# Fitting a helical minibinder to a cyanobacterial SPOR domain protein

The starting design is a helical minibinder of 83 residues that rests its second and third helices against the target, a SPOR domain-containing protein from Cyanophyceae.

Target sequence: MTYSERLYPWAIIRLLPRMQRVVVGRYRNRSDAEGHLKALKRLMPDGKFVIIFDLPEPMNQEAEGSEE

Starting binder sequence: SPSPAEILRRMLRELERMRRDYYRRPVRHPLADEVFAEAEAAIREIAEAVKTMSGEEQRRTVRQARVNFRFYRRILRTLIEEQ

Predicted complex (target, then binder):
Amino acid sequence: MTYSERLYPWAIIRLLPRMQRVVVGRYRNRSDAEGHLKALKRLMPDGKFVIIFDLPEPMNQEAEGSEE
Amino acid sequence: SPSPAEILRRMLRELERMRRDYYRRPVRHPLADEVFAEAEAAIREIAEAVKTMSGEEQRRTVRQARVNFRFYRRILRTLIEEQ
């Protein structure tokens, strides 16, 4: 998690096949994310977008299985 | 260590568990329904695809699926908790 991710915790995520995803943008508050989402849906009406509060906790998660 | 198929079955069971917990809530979030459905379809598709892969390719594919699933769990948890 980078410093900028802490300052802009509201993320627009575009969902892709096979559980893939792309972070489209990050915003300081929800209303900014919602405004940009409206514009994105107009440009890409078939896209699947979600707004989330994405501030991952720095907890130990032994069972995550990302030991690549 | 669990086989590729067992890893994928465990992921699917965890997704089903989260879905059951979600249905206990008084409010349904339509985006959560879509994310659950997409994750289930993806896991089942990957489980079918790995049946014809070499051992190294299987392990790589399952490893990537685990990483993707971890992120989808965060999305789902966030959507469920925002209610």

Binder residues Ala39, Ile43, Asn68, Phe69 and Tyr72 gather around Met19, which sits in a target loop. Along helix 3, Phe71, Tyr72, Ile75 and Thr78 cover a hydrophobic patch formed by Ile13, Leu15, Val50 and Ile52 on the target's strands. Salt bridges join binder Glu38, Arg74 and Glu82 to target Lys48, Asp54 and Arg30, respectively.

All structures and binding effects described here come from computed models of the complex, not from measurements. Each candidate is compared with the parent sequence, the best design up to that point.

## 1. A39Y/R74Y

A39Y/R74Y is predicted to destabilize the complex, so the parent sequence stays. In the parent, Ala39 on helix 2 lies against target Met19, and Arg74 on helix 3 pairs with target Asp54. The mutant cannot be placed reliably, leaving its contacts unknown. Crowding near Met19 and loss of the charge pair are both plausible causes.

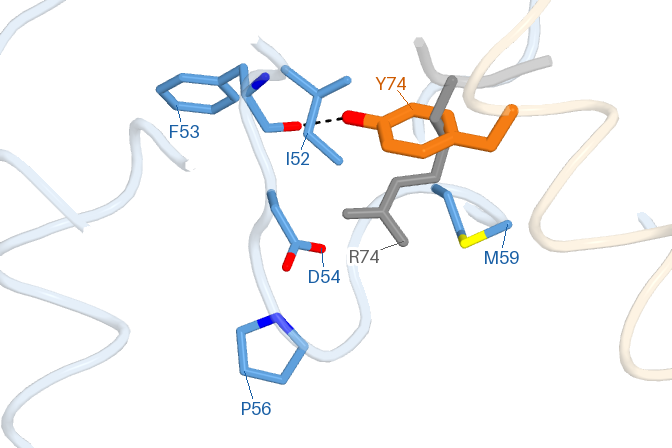
R74Y near target Ile52, Phe53 and Asp54, with the old side chain in gray, the new one in orange and target residues in blue. These views use one predicted model apiece and draw its polar contacts as dashes; some don't hold up in repeat predictions, and the text doesn't count them.

## 2. N68L/T78L

With N68L/T78L the modelled interaction gets weaker, and both helix 3 mutations are dropped. Binder Asn68 touches target Met19 and hydrogen-bonds to the backbone of target Arg18, while binder Thr78 rests on target Ile52. Leucine's side chain cannot form that hydrogen bond, which may matter, but the mutant's position on the target is too uncertain to say.

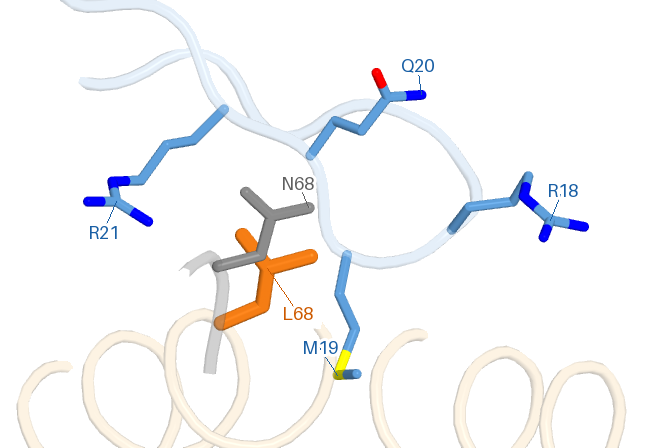
N68L beside target Arg18, Met19, Gln20 and Arg21.

## 3. R74K

R74K is predicted to be tolerated, with no real gain, and is not kept. Lysine forms a salt bridge with target Asp54 just as arginine does, suggesting that either positive side chain can serve here.

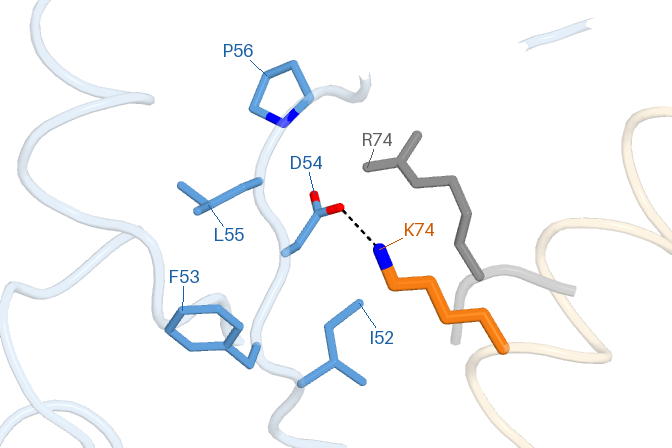
R74K with target Asp54 and its neighbours Phe53 and Leu55.

## 4. E38D/I75V

E38D/I75V is expected to be a much stronger binder and becomes the parent sequence. Each side chain loses one carbon. On helix 2, Asp38 keeps the salt bridge to target Lys48 but no longer lies against that residue. On helix 3, Val75 stays in contact with target Val50 and gives up Ile52.

Elsewhere, binder Glu45 gains a salt bridge to target Arg18, and binder Asn68 gains a hydrogen bond to target Arg21. The shorter side chains may let the helices settle into a better fit while preserving charge and hydrophobicity. Because they arrive together, neither mutation can take the credit alone.

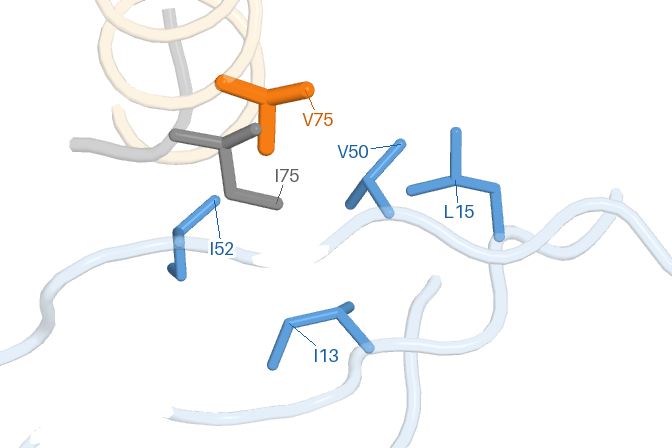
I75V among target Ile13, Leu15, Val50 and Ile52.

## 5. E34A

E34A leaves the modelled interaction about the same and is not adopted. In the parent sequence, Glu34 on helix 2 leans on target Lys48 and forms a salt bridge with it, whereas alanine hardly reaches it. That charge pair appears dispensable, as often happens where water competes for both partners.

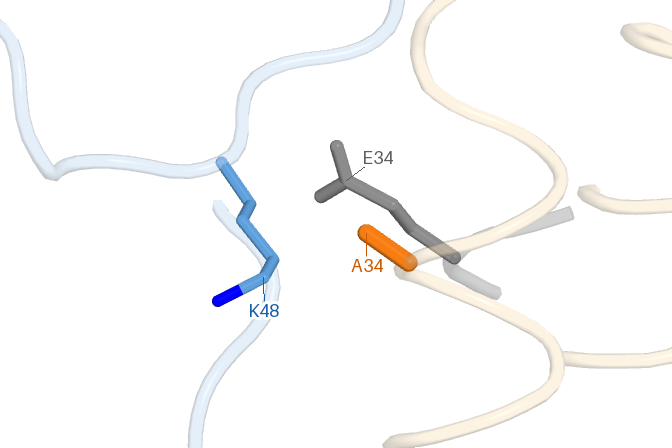
E34A opposite target Lys48.

## 6. A65L

A65L is expected to bind about as well as the parent sequence, which is retained. Ala65 on helix 3 only grazes target Met19. Leucine makes fuller contact, but the hydrogen bond from binder Asn68 to target Arg21 disappears, so the gain and loss may cancel.

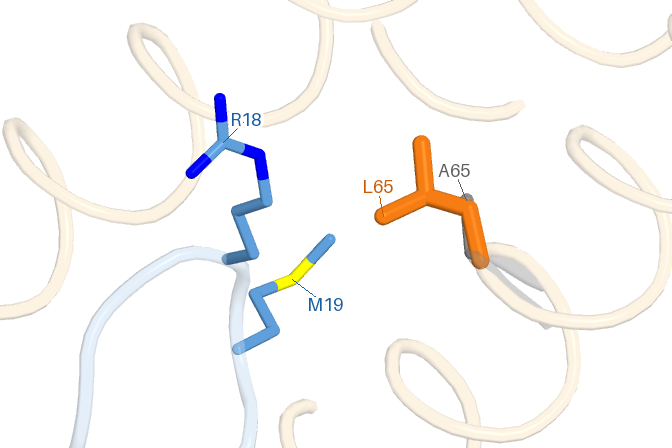
A65L next to target Arg18 and Met19.

## 7. Y72L

Y72L is predicted to stabilize the complex and is carried forward. In the parent sequence, Tyr72 on helix 3 contacts target Leu15 and Met19 and hydrogen-bonds to the target backbone at Leu16 and Gln20. Leucine keeps only the Met19 contact, so the contacts alone do not explain the gain. Perhaps a smaller aliphatic side chain fits more easily beside this loop.

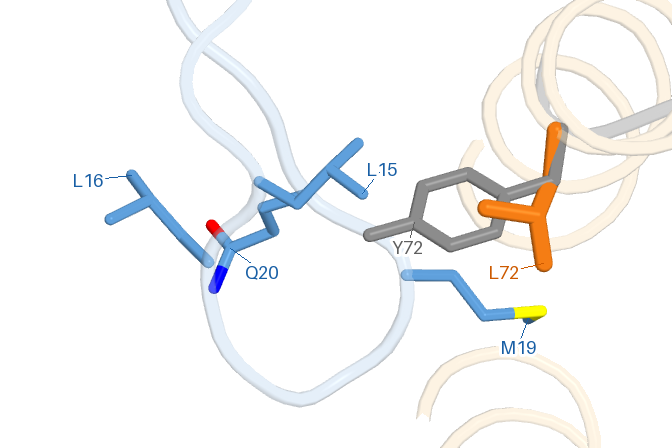
Y72L with target Leu15, Leu16, Met19 and Gln20.

## 8. M11Y/T78M

M11Y/T78M is predicted to be damaging and is discarded. Met11 on helix 1 brushes target Met19, while tyrosine there finds no consistent partner. Binder Met78 contacts target Ile52 as threonine does, but nearby Val75 loses its contact with target Leu15. A larger residue at 78 may displace helix 3, which would also fit candidate 2, although neither candidate isolates that position.

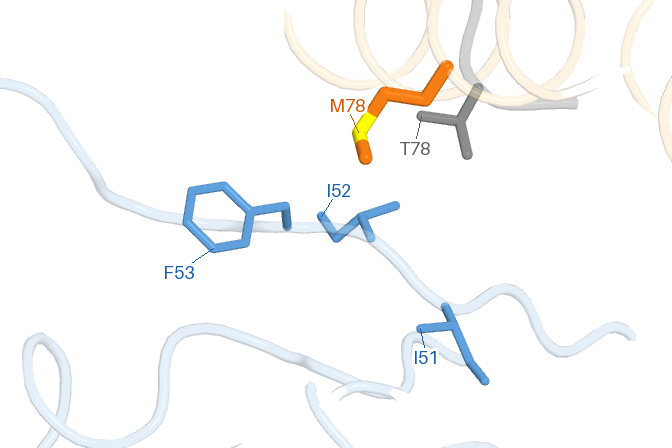
T78M alongside target Ile51, Ile52 and Phe53.

## 9. V67Y/R74H

V67Y/R74H has little effect on the predicted stability of the complex, and the parent sequence stands. On helix 3, Tyr67 turns valine's marginal contact with target Arg21 into a hydrogen bond. His74 keeps arginine's hydrogen bond to the backbone of target Phe53 but loses the salt bridge to Asp54. These changes may offset each other, or both may matter little.

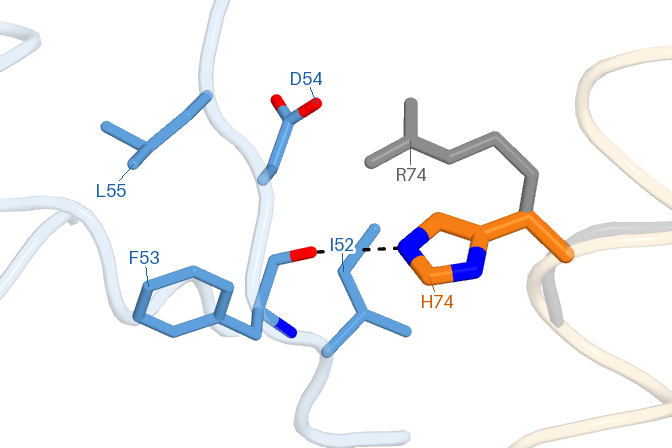
R74H near target Ile52, Phe53, Asp54 and Leu55.

## 10. V75L

V75L is expected to give a weaker binder, so valine stays. Binder Val75 spans target Leu15 and Val50, whereas leucine, though larger, contacts only Val50. This single mutation suggests that shape matters on the hydrophobic patch, and that compact, beta-branched valine fits it better.

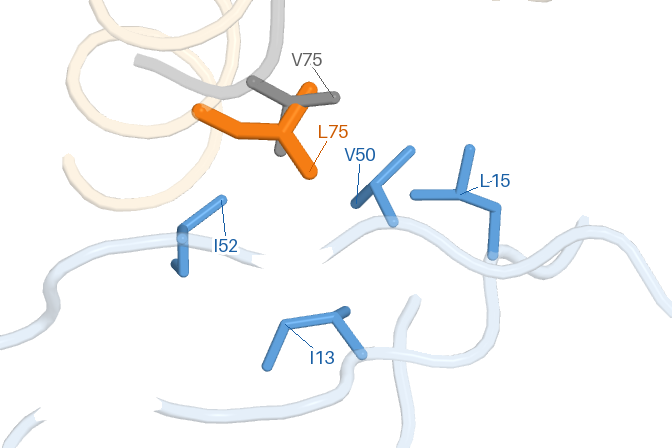
V75L facing target Ile13, Leu15, Val50 and Ile52.

## 11. I7R

I7R is predicted to be neutral and is left behind. Ile7 on helix 1 has no lasting contact with the target, and arginine only just reaches target Glu68. The charges are complementary, but a glancing approach to the end of a chain probably adds little.

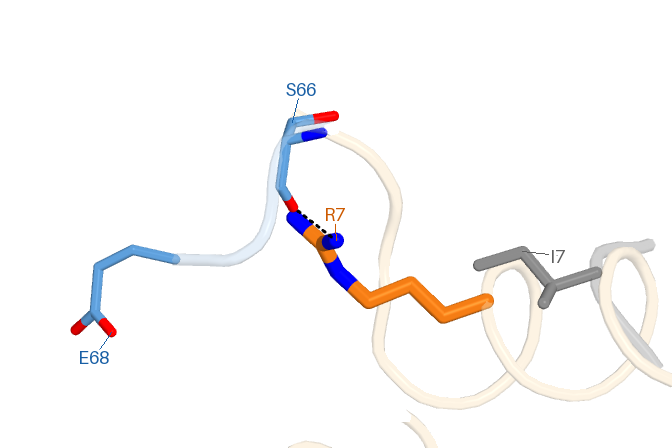
I7R with target Ser66 and Glu68.

## 12. E34F/A39M

The modelled interaction gets stronger with E34F/A39M, and both helix 2 mutations enter the parent sequence. Phe34 gives up the salt bridge to target Lys48 but still lies against it, plausibly using the lysine's hydrocarbon stem. Met39 contacts target Met19 as alanine does, with more nonpolar surface to offer. Meanwhile, binder Phe69 loses touch with target Met19, and binder Val75 with target Leu15.

Better hydrophobic contact along helix 2 may outweigh those losses, though the share of each mutation is unknown. Flexible methionine might also fit where the rigid tyrosine of candidate 1 would not.

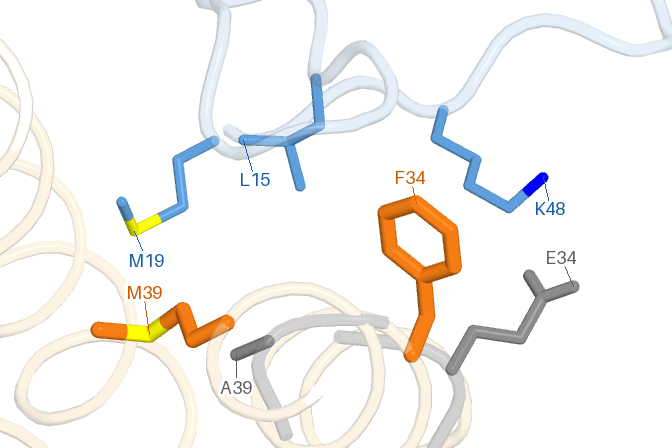
E34F/A39M with target Leu15, Met19 and Lys48.

## 13. L72S/V75G

L72S/V75G is predicted to destabilize the complex severely and is rejected. Binder Ser72 trades leucine's contact with target Met19 for a hydrogen bond to Arg21. Binder Gly75 merely skims target Val50 and Ile52, where valine sits against Val50.

The binder also shifts on the target. Its Asp38 gains a salt bridge to target Arg21, its Thr78 gains a hydrogen bond to the backbone of target Ile51, and its Asn68 loses the bond to Arg21. The new polar contacts apparently cannot replace the hydrophobic ones, and glycine may also loosen helix 3.

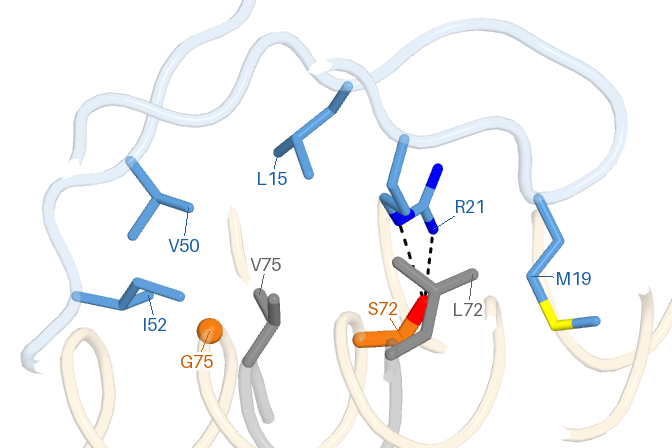
L72S/V75G with target Leu15, Met19, Arg21, Val50 and Ile52.

## 14. M11L

M11L is predicted to be tolerated without benefit, so the parent sequence is unchanged. Binder Met11 now has no persistent target contact, and leucine makes only a faint one with target Glu68. As with I7R, this part of helix 1 seems peripheral to the interface.

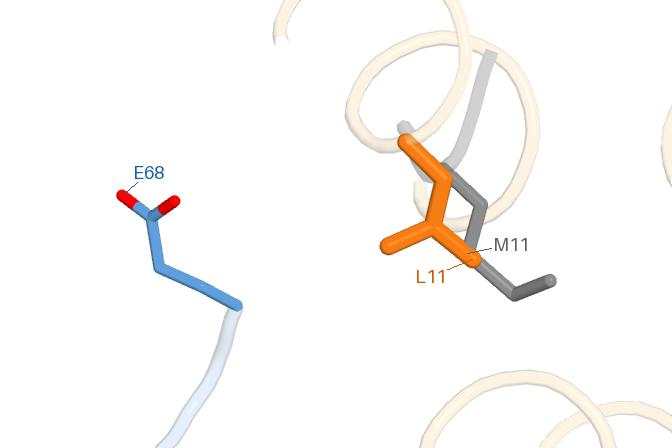
M11L and target Glu68.

## 15. D38I/A42W

D38I/A42W is expected to be a far weaker binder and is not kept. In the current parent sequence, Asp38 on helix 2 sits against target Pro17 and hydrogen-bonds to the backbone of Arg18 and Met19. Binder Ala42, one turn along, nestles against those same two residues.

No dependable placement emerges for the mutant. Isoleucine cannot make aspartate's side-chain hydrogen bonds, and tryptophan probably needs more room than the loop allows, so either or both could be responsible.

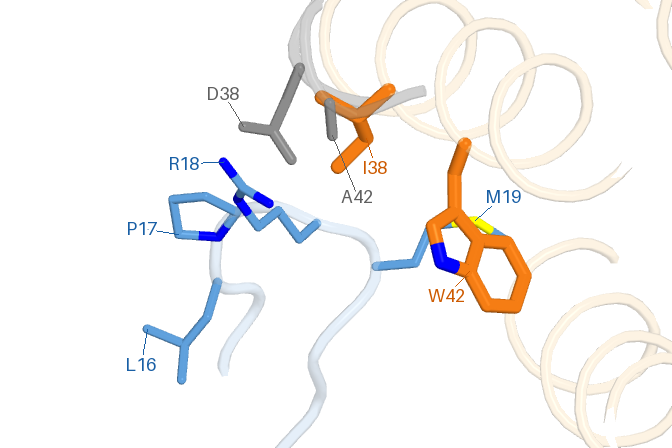
D38I/A42W beside target Leu16, Pro17, Arg18 and Met19.

## 16. E81A

With E81A the modelled interaction is essentially unchanged, and the mutation is not adopted. Neither glutamate nor alanine at this helix 3 position engages the target consistently, which probably explains the indifference.

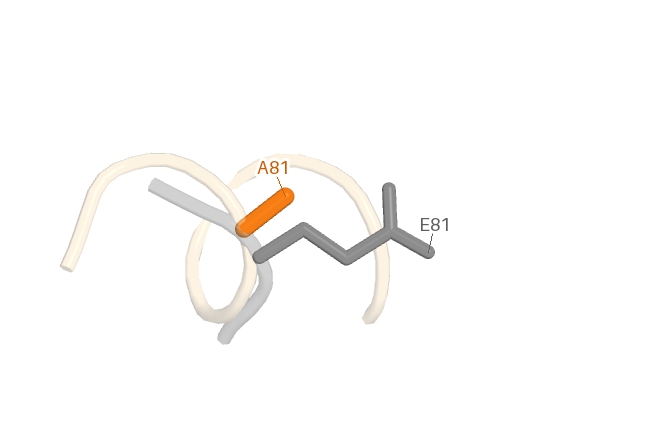
E81A, with no target residue close enough to be drawn.

## What this target wants from a binder

The best design is candidate 12, which carries E34F/E38D/A39M/Y72L/I75V. It is expected to be a much stronger binder than the starting design, and its interface is predicted with confidence.

Final binder sequence: SPSPAEILRRMLRELERMRRDYYRRPVRHPLADFVFADMEAAIREIAEAVKTMSGEEQRRTVRQARVNFRFLRRVLRTLIEEQ

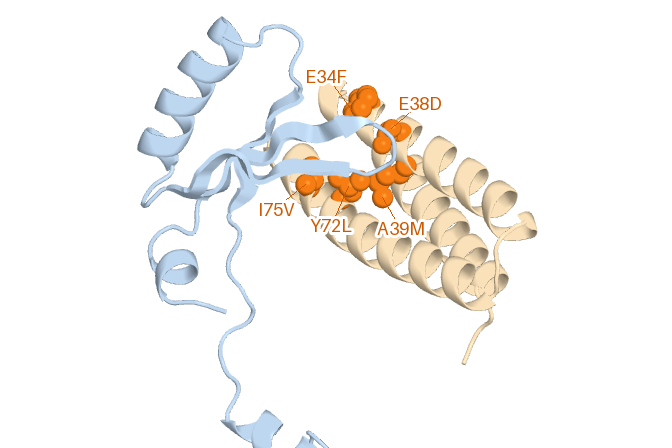
The whole final complex, with the target in pale blue, the binder in pale orange and side chains that differ from the start as orange spheres.

The predictions favor a largely nonpolar cradle for target Met19, built from binder Met39, Ala42, Ile43, Asn68 and Leu72, with leucine preferred over tyrosine at 72. Polar contacts border it: binder Asp38 holds the loop backbone, Glu45 pairs with target Arg18, and Asn68 hydrogen-bonds to target Arg21.

On the target's strands, the models favor closely fitted hydrophobic contact. Binder Phe71 covers target Ile13, Arg21 and Ile52, binder Val75 and Leu79 meet Val50, and the small Thr78 meets Ile52. Binder Leu31 and Phe34 lie against target Lys48. Binder Arg74 and Glu82 complement target Asp54 and Arg30, and lysine does about as well at 74. Several of these positions, including 45, 71 and 82, are never varied, so their roles rest on modelled contacts alone.

The predictions argue against leucine at 75 and, strongly, against stripping the hydrophobic side chains from 72 and 75 together or combining a nonpolar residue at 38 with a bulky one at 42. Tyrosines at 39 and 74, leucine at 68 and larger residues at 78 are also suspect, though each appears only in a double mutant. Overall, the favored binder preserves hydrogen bonds around the Met19 loop and sizes its hydrophobic side chains to the space available.